A phenylalanine in a loop, next to a methionine, is the landmark of this binding site. Around it, the target offers more methionines, a tryptophan and several positively charged lysines and arginines. The target is a TfoX N-terminal domain-containing protein from Actinomycetes, and its partner is a 63-residue minibinder.

Target sequence: MSYDEQLAERIRSALAAVPVIEKKMFGGLQFLVDGKIAIGATVDGDLLVRCDPSRTDELIGRPGAQRADMRGRKMSAGWITVSPEETRGVDLQFWVAVALENRAMDHKA

Starting binder: QNKEEKLEKVKKRVEKKVKEKKKEKGVDPMDILVEVYKELGINDSDIEFDPLAYEKADDLLNQ

Co-folded model of the target and the binder:
């Protein structure tokens, strides 16, 4: 089944100034920066965010955020899902910034 | 089935990809899967996340 297309469109709009590649992957739509997932819409309708692993425990304290779990498998530190109702307005911009900051640090390394 | 063949290819390619990247720092099991799915041409298919392939990548990266 498909991902939440409205969430995907909101992510796309938030990334309009950022060079990304969109890939259908894992039943969702992933937005890749330099060949790696930065942020996406999961098959379950959640926002998938990749962050600095050291920030994981802090970030999952936010509304609707949790360690990413994909088909019953908890992902390593640095992977977060956020409920879509908590990704509106400035909240989406926050998660996009988290993803892009992580990509920028990884790109330089 | 075609899906099952693709999943077997994913598992085999995961092992090879990990060997290629094992010396690099900060390699995440998801990075392995993303590259394998892209190389096998299944990133546009209905093949969902394979938790067994993820576990294999994670296990091999921690050896």
């Amino acid at each position: 089944m498909s991902y939440d297309e409205q969430l995907a469109e909101r992510i796309r709009s938030a990334l309009a100034a950022v060079p990304v590649i969109e890939k259908k992957m894992f039943g969702g739509l992933q937005f890749l920066v330099d060949g790696k997932i930065a942020i996406g819409a999961t098959v379950d309708g959640d926002l998938l965010v990749r962050c600095d692993p050291s920030r994981t425990d802090e970030l999952i304290g936010r509304p609707g955020a949790q360690r990413a779990d994909m088909r019953g498998r908890k992902m390593s530190a640095g992977w977060i899902t956020v409920s879509p109702e908590e990704t509106r307005g400035v909240d989406l911009q926050f998660w996009v910034a988290v993803a892009l900051e992580n990509r920028a640090m990884d790109h330089k390394a | 089935q075609n899906k099952e063949e693709k999943l077997e290819k994913v598992k085999k390619r995961v092992e090879k990809k990990v060997k290629e990247k094992k010396k690099e720092k900060g390699v995440d099991p998801m990075d392995i899967l993303v590259e394998v799915y892209k190389e096998l041409g299944i990133n546009d298919s209905d093949i969902e996340f394979d938790p067994l392939a993820y576990e294999k990548a994670d296990d091999l990266l921690n050896q």

All structures and binding outcomes here are computed, with no experiments behind them.

At the start, the binder's helix 2 lies against the target's M25, F26 and W79, while helix 3 meets its M70, R71, R73 and M75. Each design makes one or more swaps in the running best, beginning with this binder.

## Design 1: Y37T

Under Y37T, predicted binding is better. The helix 2 tyrosine rests on target M25 and F26, whereas the smaller threonine hydrogen-bonds to target K23. The binder shifts, bringing its L33 against target M25 and its I42 backbone to target K23, while some other contacts lapse. Less bulk may let the helix settle more comfortably. Y37T is carried forward.

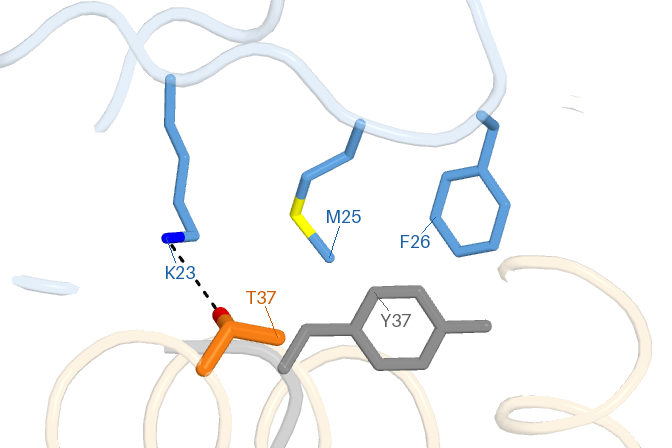
Y37T beside target K23, M25 and F26, with the old side chain in gray, the new one in orange and target residues in blue. Throughout, dashed lines are the polar contacts of just the one model drawn; the description keeps to bonds found in a majority of the models.

## Design 2: S45Q, L52W, D59Y

Together, S45Q, L52W and D59Y weaken predicted binding. In the binder's loop, S45 hydrogen-bonds to the backbone of target F26 and G27. On helix 3, L52 grazes target R71 and D59 forms a salt bridge with target R73. None of the replacements holds a steady contact, though their separate costs are unknown.

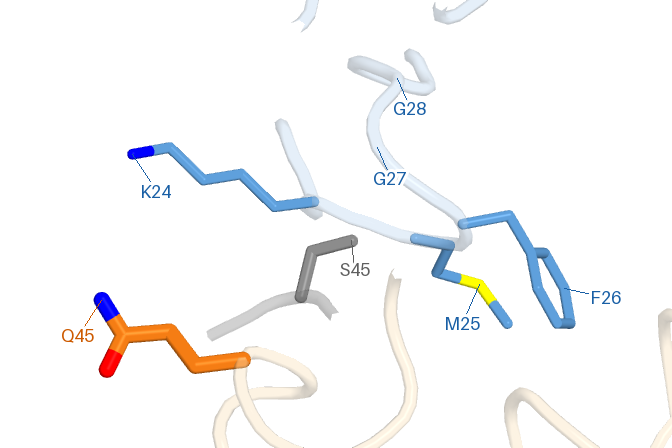
S45Q beside target K24, M25, F26 and G27.

## Design 3: Y54E

With Y54E, modelled binding falls far below the running best. The helix 3 tyrosine lies against target F26, M70 and M75, and glutamate trades all of that for a salt bridge to target R73. A charge pair is apparently a poor substitute for covering this hydrophobic patch.

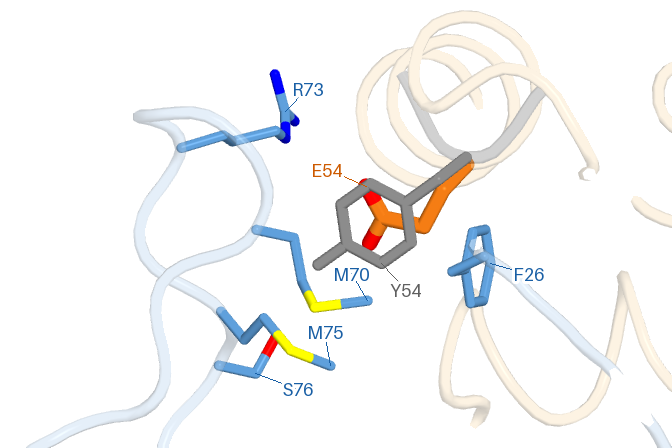
Y54E among target F26, M70, R73 and M75.

## Design 4: D31Y

Under D31Y, predicted binding is far worse. The helix 2 aspartate touches target K36 and pairs with target R50. With tyrosine, the binder cannot be placed reliably. This positive corner probably favors a compact acid over a large neutral ring.

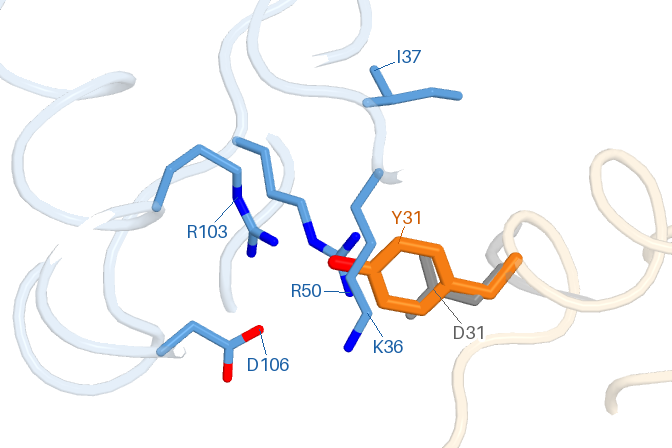
D31Y laid onto the earlier design's pose, near target K36, I37 and R50.

## Design 5: L33R

The L33R swap greatly weakens computed binding. Leucine on helix 2 touches target M25 and F26, but arginine keeps only F26. The binder moves, and its I42 and S45 lose contacts along target K23 to M25. A long, charged side chain seems ill suited to this greasy pair.

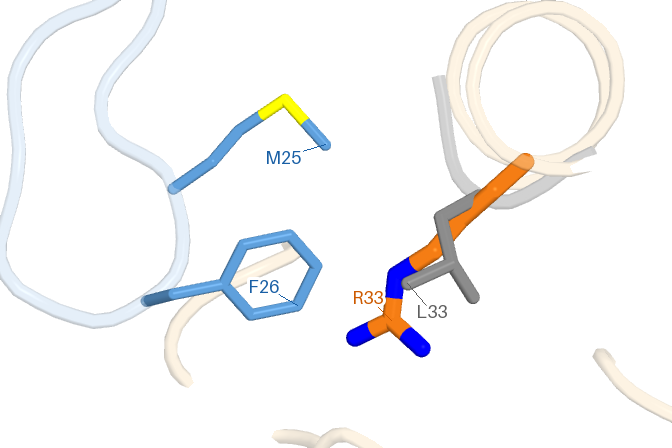
L33R next to target M25 and F26.

## Design 6: S45G, I47L

With S45G and I47L, predicted binding drops below the running best. Glycine gives up the serine's hydrogen bonds to the target loop and only brushes target K24. Position 47, previously in light contact, gains a backbone hydrogen bond with target F26. In this setting, the gain apparently fails to cover the loss.

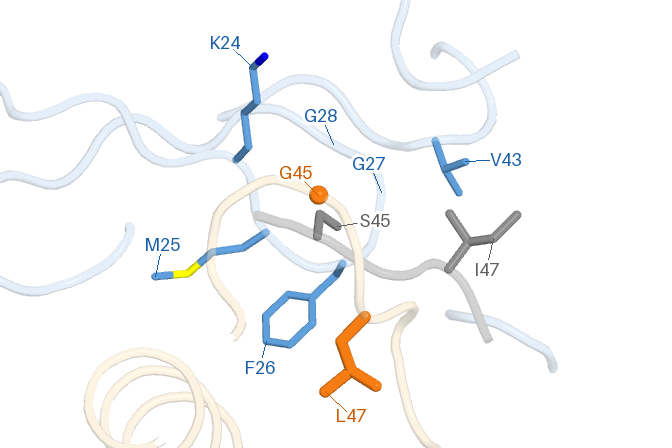
S45G and I47L near target K24, F26, G27 and V43.

## Design 7: T37W

Under T37W, binding is expected to be far worse. Tryptophan drops the hydrogen bond to target K23 and leans on target M25 and F26, as the original tyrosine does. The binder shifts and its L33 loses both of those partners. Both rings tried here trail threonine, suggesting that bulk interferes with how helix 2 sits.

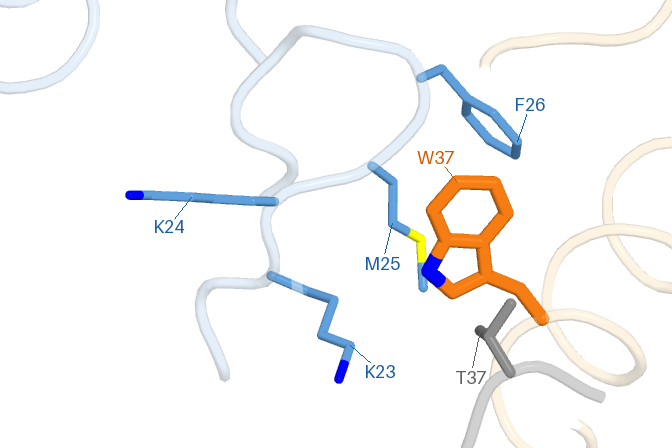
T37W beside target K23, M25 and F26.

## Design 8: D28E, D50L, E55M

Combining D28E, D50L and E55M weakens modelled binding. Binder E28 gains a salt bridge to target R50 and still hydrogen-bonds to target W79, but no longer nestles against it. L50 touches target F26 without the aspartate's hydrogen bond to its backbone, and M55 stays against target R73. Either loss could matter, but neither is isolated.

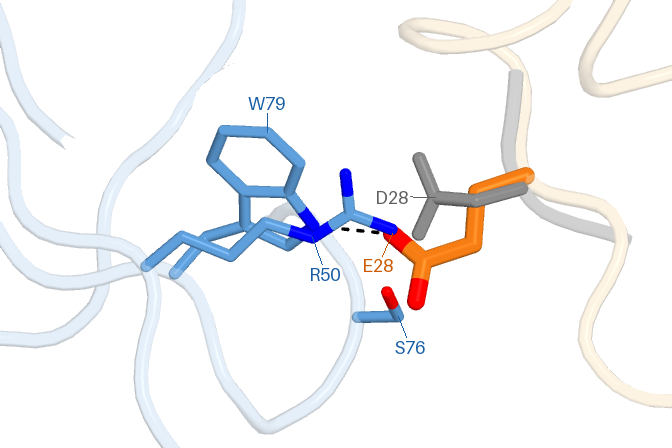
D28E near target R50, S76 and W79.

## Design 9: E55D

With E55D, predicted binding is about level with the running best. The shorter helix 3 acid stays against target R73 and adds a salt bridge, while binder L33 loses target M25. The changes may offset each other, or both may be minor. The swap is not kept.

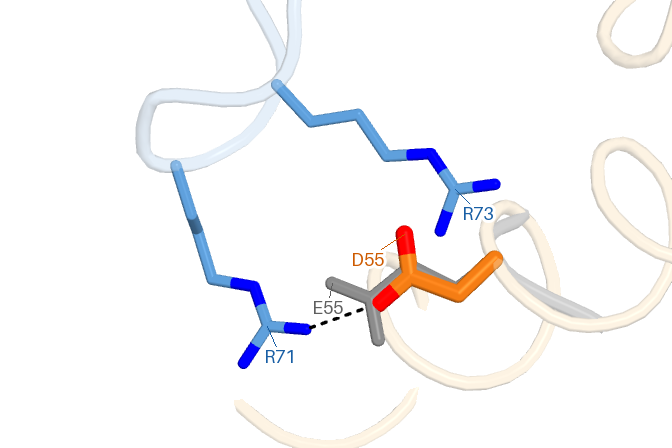
E55D beside target R71 and R73.

## Design 10: D44P

Under D44P, computed binding is far worse. The loop aspartate only skims target K24. Proline does reach target M25, but the binder moves and its L33 loses target M25 and F26. Proline restricts the backbone, so it may reshape the loop at the expense of helix 2.

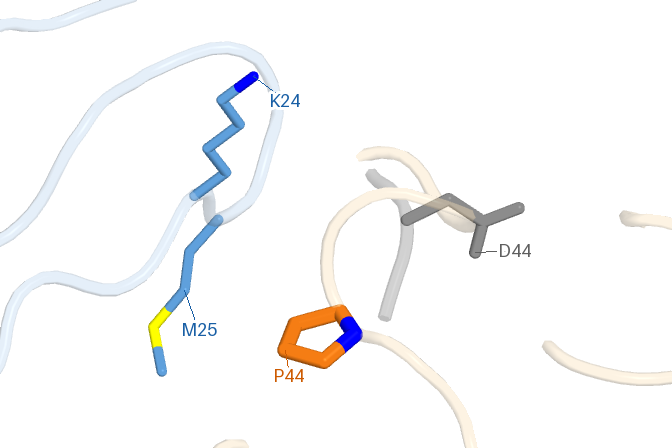
D44P near target K24 and M25, with the old binder laid onto the new pose.

## Design 11: K38D, D59E

Pairing K38D with D59E leaves predicted binding essentially as it is. On helix 2, D38 turns a glancing contact with target K23 into a salt bridge. On helix 3, E59 loses the bridge to target R73. One charge pair plausibly balances the other, and neither swap is kept.

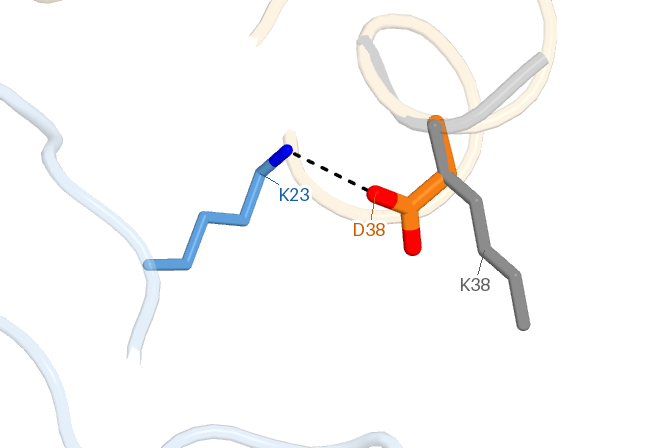
K38D beside target K23.

## Design 12: M30A, D31F, Y54F

With M30A, D31F and Y54F, modelled binding is much weaker than for the running best. Alanine removes most of a side chain that touches target F26, I37, M75 and W79. F31 removes the charge facing target R50, while F54 keeps its ring but loses a hydroxyl. No dependable pose emerges, so the damage cannot be apportioned.

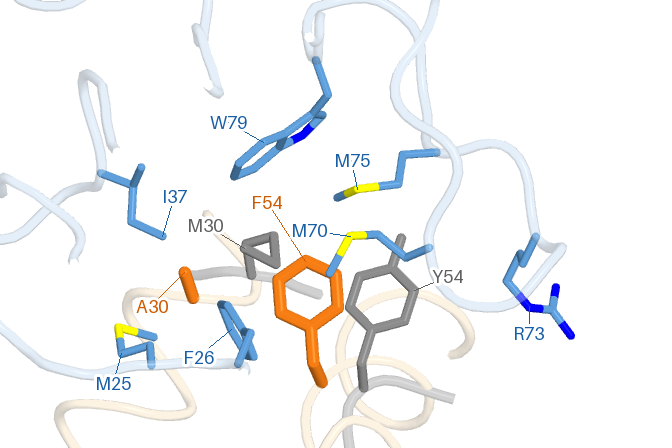
Y54F and M30A among target F26, I37, M70, M75 and W79.

## Design 13: M30E

Under M30E, predicted binding is far worse. The helix 2 methionine fits among target F26, I37, M75 and W79, and with glutamate there is no convincing placement of the binder. The likely reason is the cost of taking a charge out of water and into a hydrophobic pocket.

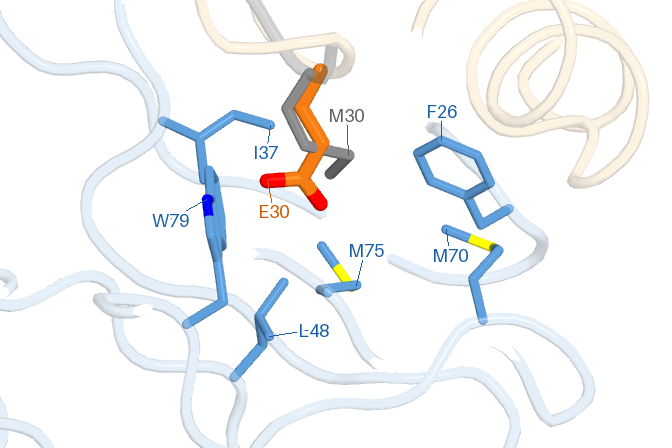
M30E laid onto the earlier design's pose, among target F26, I37, M75 and W79.

## Design 14: L33A

The L33A swap sharply weakens expected binding. Alanine loses the leucine's hold on target M25 and F26, and as the binder shifts, its T37 and I42 lose their hydrogen bonds to target K23. Together with L33R, this suggests that the position needs both reach and hydrophobic character.

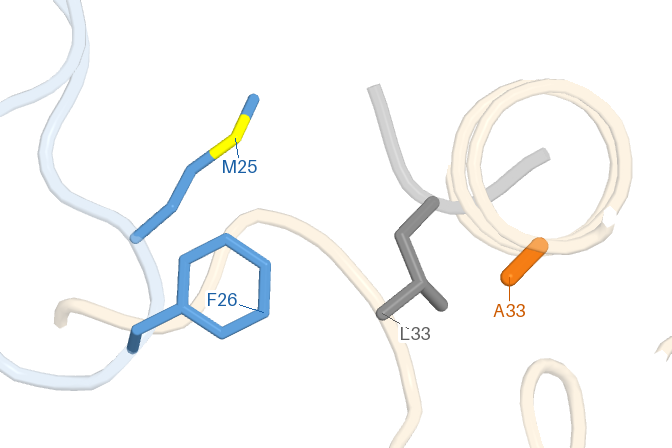
L33A next to target M25 and F26.

## Design 15: K38Q, E48Q, D59I

With K38Q, E48Q and D59I, computed binding trails the running best. Both glutamines firm up faint contacts: Q38 rests on target K23, and Q48 turns from target R71 to hydrogen-bond with the target's F26 backbone. However, I59 cannot pair with target R73, and the shifted binder loses its T37 hydrogen bond. The losses seem to outweigh the gains.

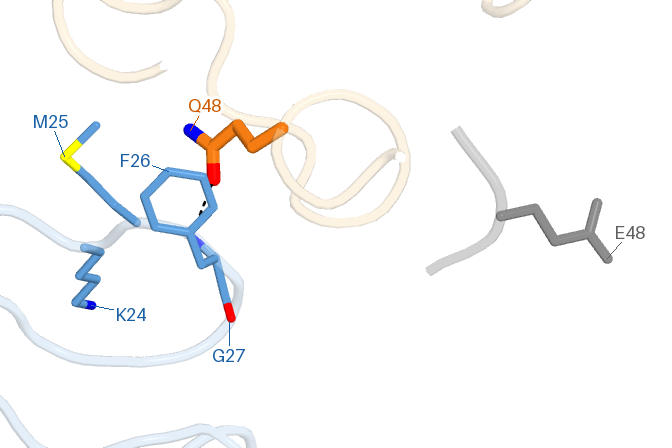
E48Q near target M25, F26 and G27, with the old binder laid onto the new pose.

## Design 16: D31Q, S45T, Y54V

Under D31Q, S45T and Y54V, predicted binding is far worse. The swaps neutralize the partner of target R50, add a branch beside the target's F26 loop and remove the ring covering target M70 and M75. The resulting pose is too uncertain to read, though the single swaps at 31 and 54 make both positions suspects.

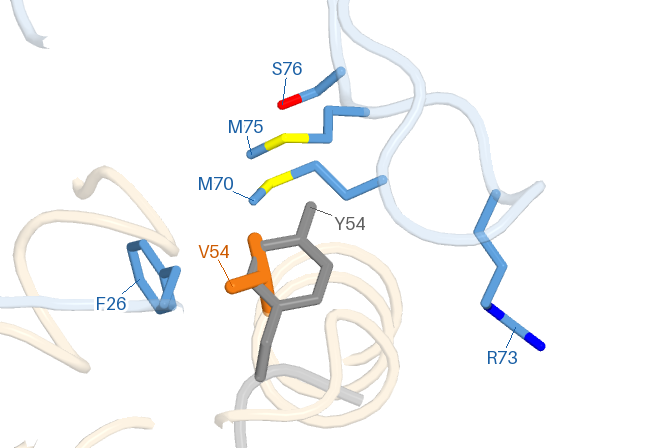
Y54V among target F26, M70 and M75.

## Design 17: D28Y

The D28Y swap greatly weakens modelled binding. The loop aspartate rests against target W79 and hydrogen-bonds to it. Tyrosine touches target S76 instead, and binder D31 loses contact with target K36. A short hydrogen-bond acceptor probably fits beside the tryptophan better than a bulky ring does.

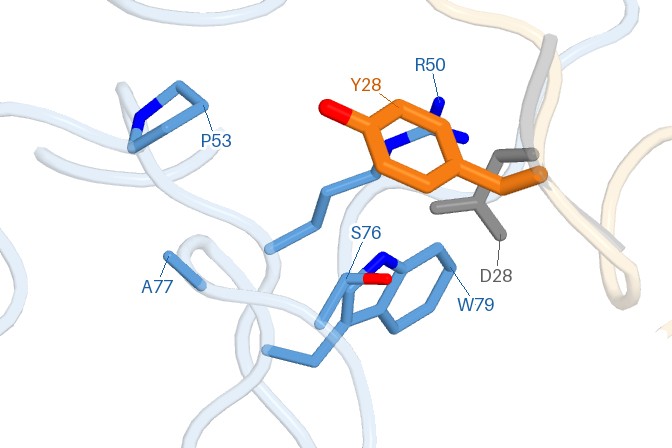
D28Y near target R50, S76 and W79.

## Design 18: N2S, I47L, P51V

With N2S, I47L and P51V, predicted binding improves on the running best. On helix 3, L47 turns a light touch on target F26 into firm packing, while V51 releases F26 and keeps target M70 and R71. Binder D28 also gains a salt bridge to target R50. Position 2 has no steady contact before or after. Repacking around F26 may explain the gain, but no swap can claim it alone. All three are carried forward.

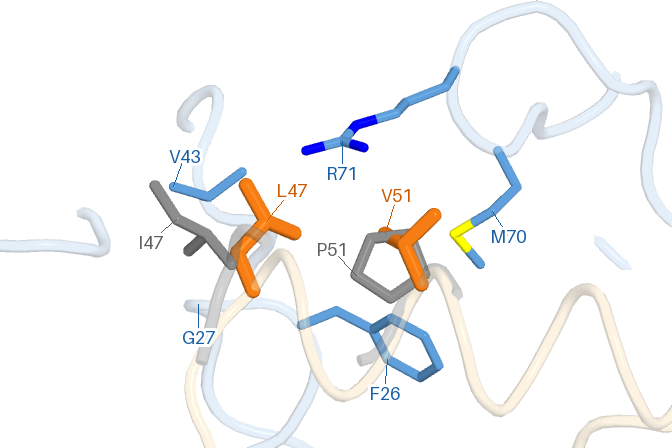
P51V and I47L among target F26, V43, M70 and R71.

## Design 19: S45G, L52K

Under S45G and L52K, predicted binding is better. In the running best, binder S45 no longer has a steady target contact, and glycine adds a backbone hydrogen bond to target G27. Binder N43 replaces I42 as a partner for target K23, while position 52 makes no lasting contact either way.

Unlike in design 6, the serine has no target hydrogen bonds to forfeit, which may let glycine's flexibility pay off. L52K could also contribute, and both swaps are kept.

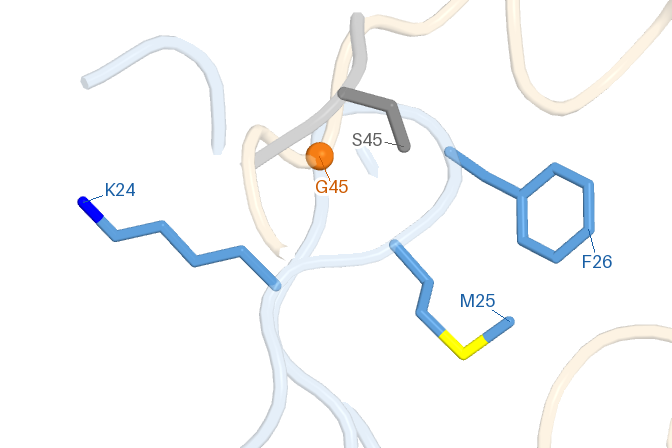
S45G beside target K24, M25 and F26.

## What this target wants

The best binder overall is design 19, which carries N2S, Y37T, S45G, I47L, P51V and L52K. Its predicted binding is far better than that of the starting binder, and its interface is modelled with confidence.

Final binder: QSKEEKLEKVKKRVEKKVKEKKKEKGVDPMDILVEVTKELGINDGDLEFDVKAYEKADDLLNQ

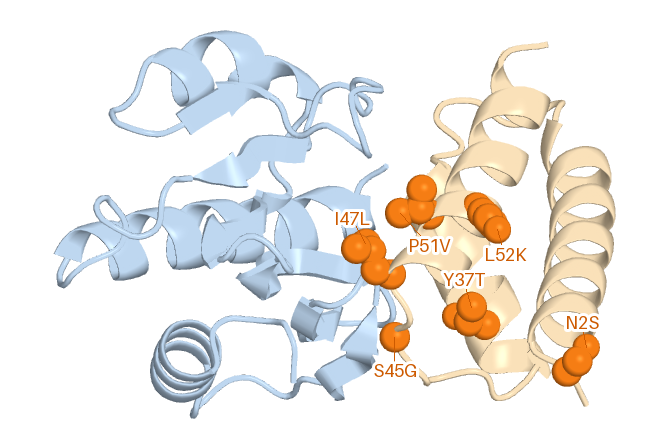
The whole final complex, with the target in pale blue, the binder in pale orange and side chains that differ from the start as orange spheres.

The predictions favor a hydrophobic collar around target F26. The binder builds it with methionine at 30, leucine at 33 and tyrosine at 54, supported by L47, with V34 and V51 covering neighboring target surface. A charge at 30, 33 or 54 is heavily penalized, as is trimming 33 to alanine.

Around that core, they favor aspartates at binder 28 and 31 facing target R50, and a small polar residue at 37 for target K23. Binder G45 and D50 hydrogen-bond to the target's loop backbone, although the glycine's value seems to depend on its neighbors. Acids on helix 3 complement target R73, but an additional salt bridge does not guarantee a predicted gain.

The swaps to avoid, by these predictions, also include large rings at 28, 31 or 37 and proline at 44. Several of these make new contacts of their own, yet appear to cost more by disturbing those that helix 2 already has.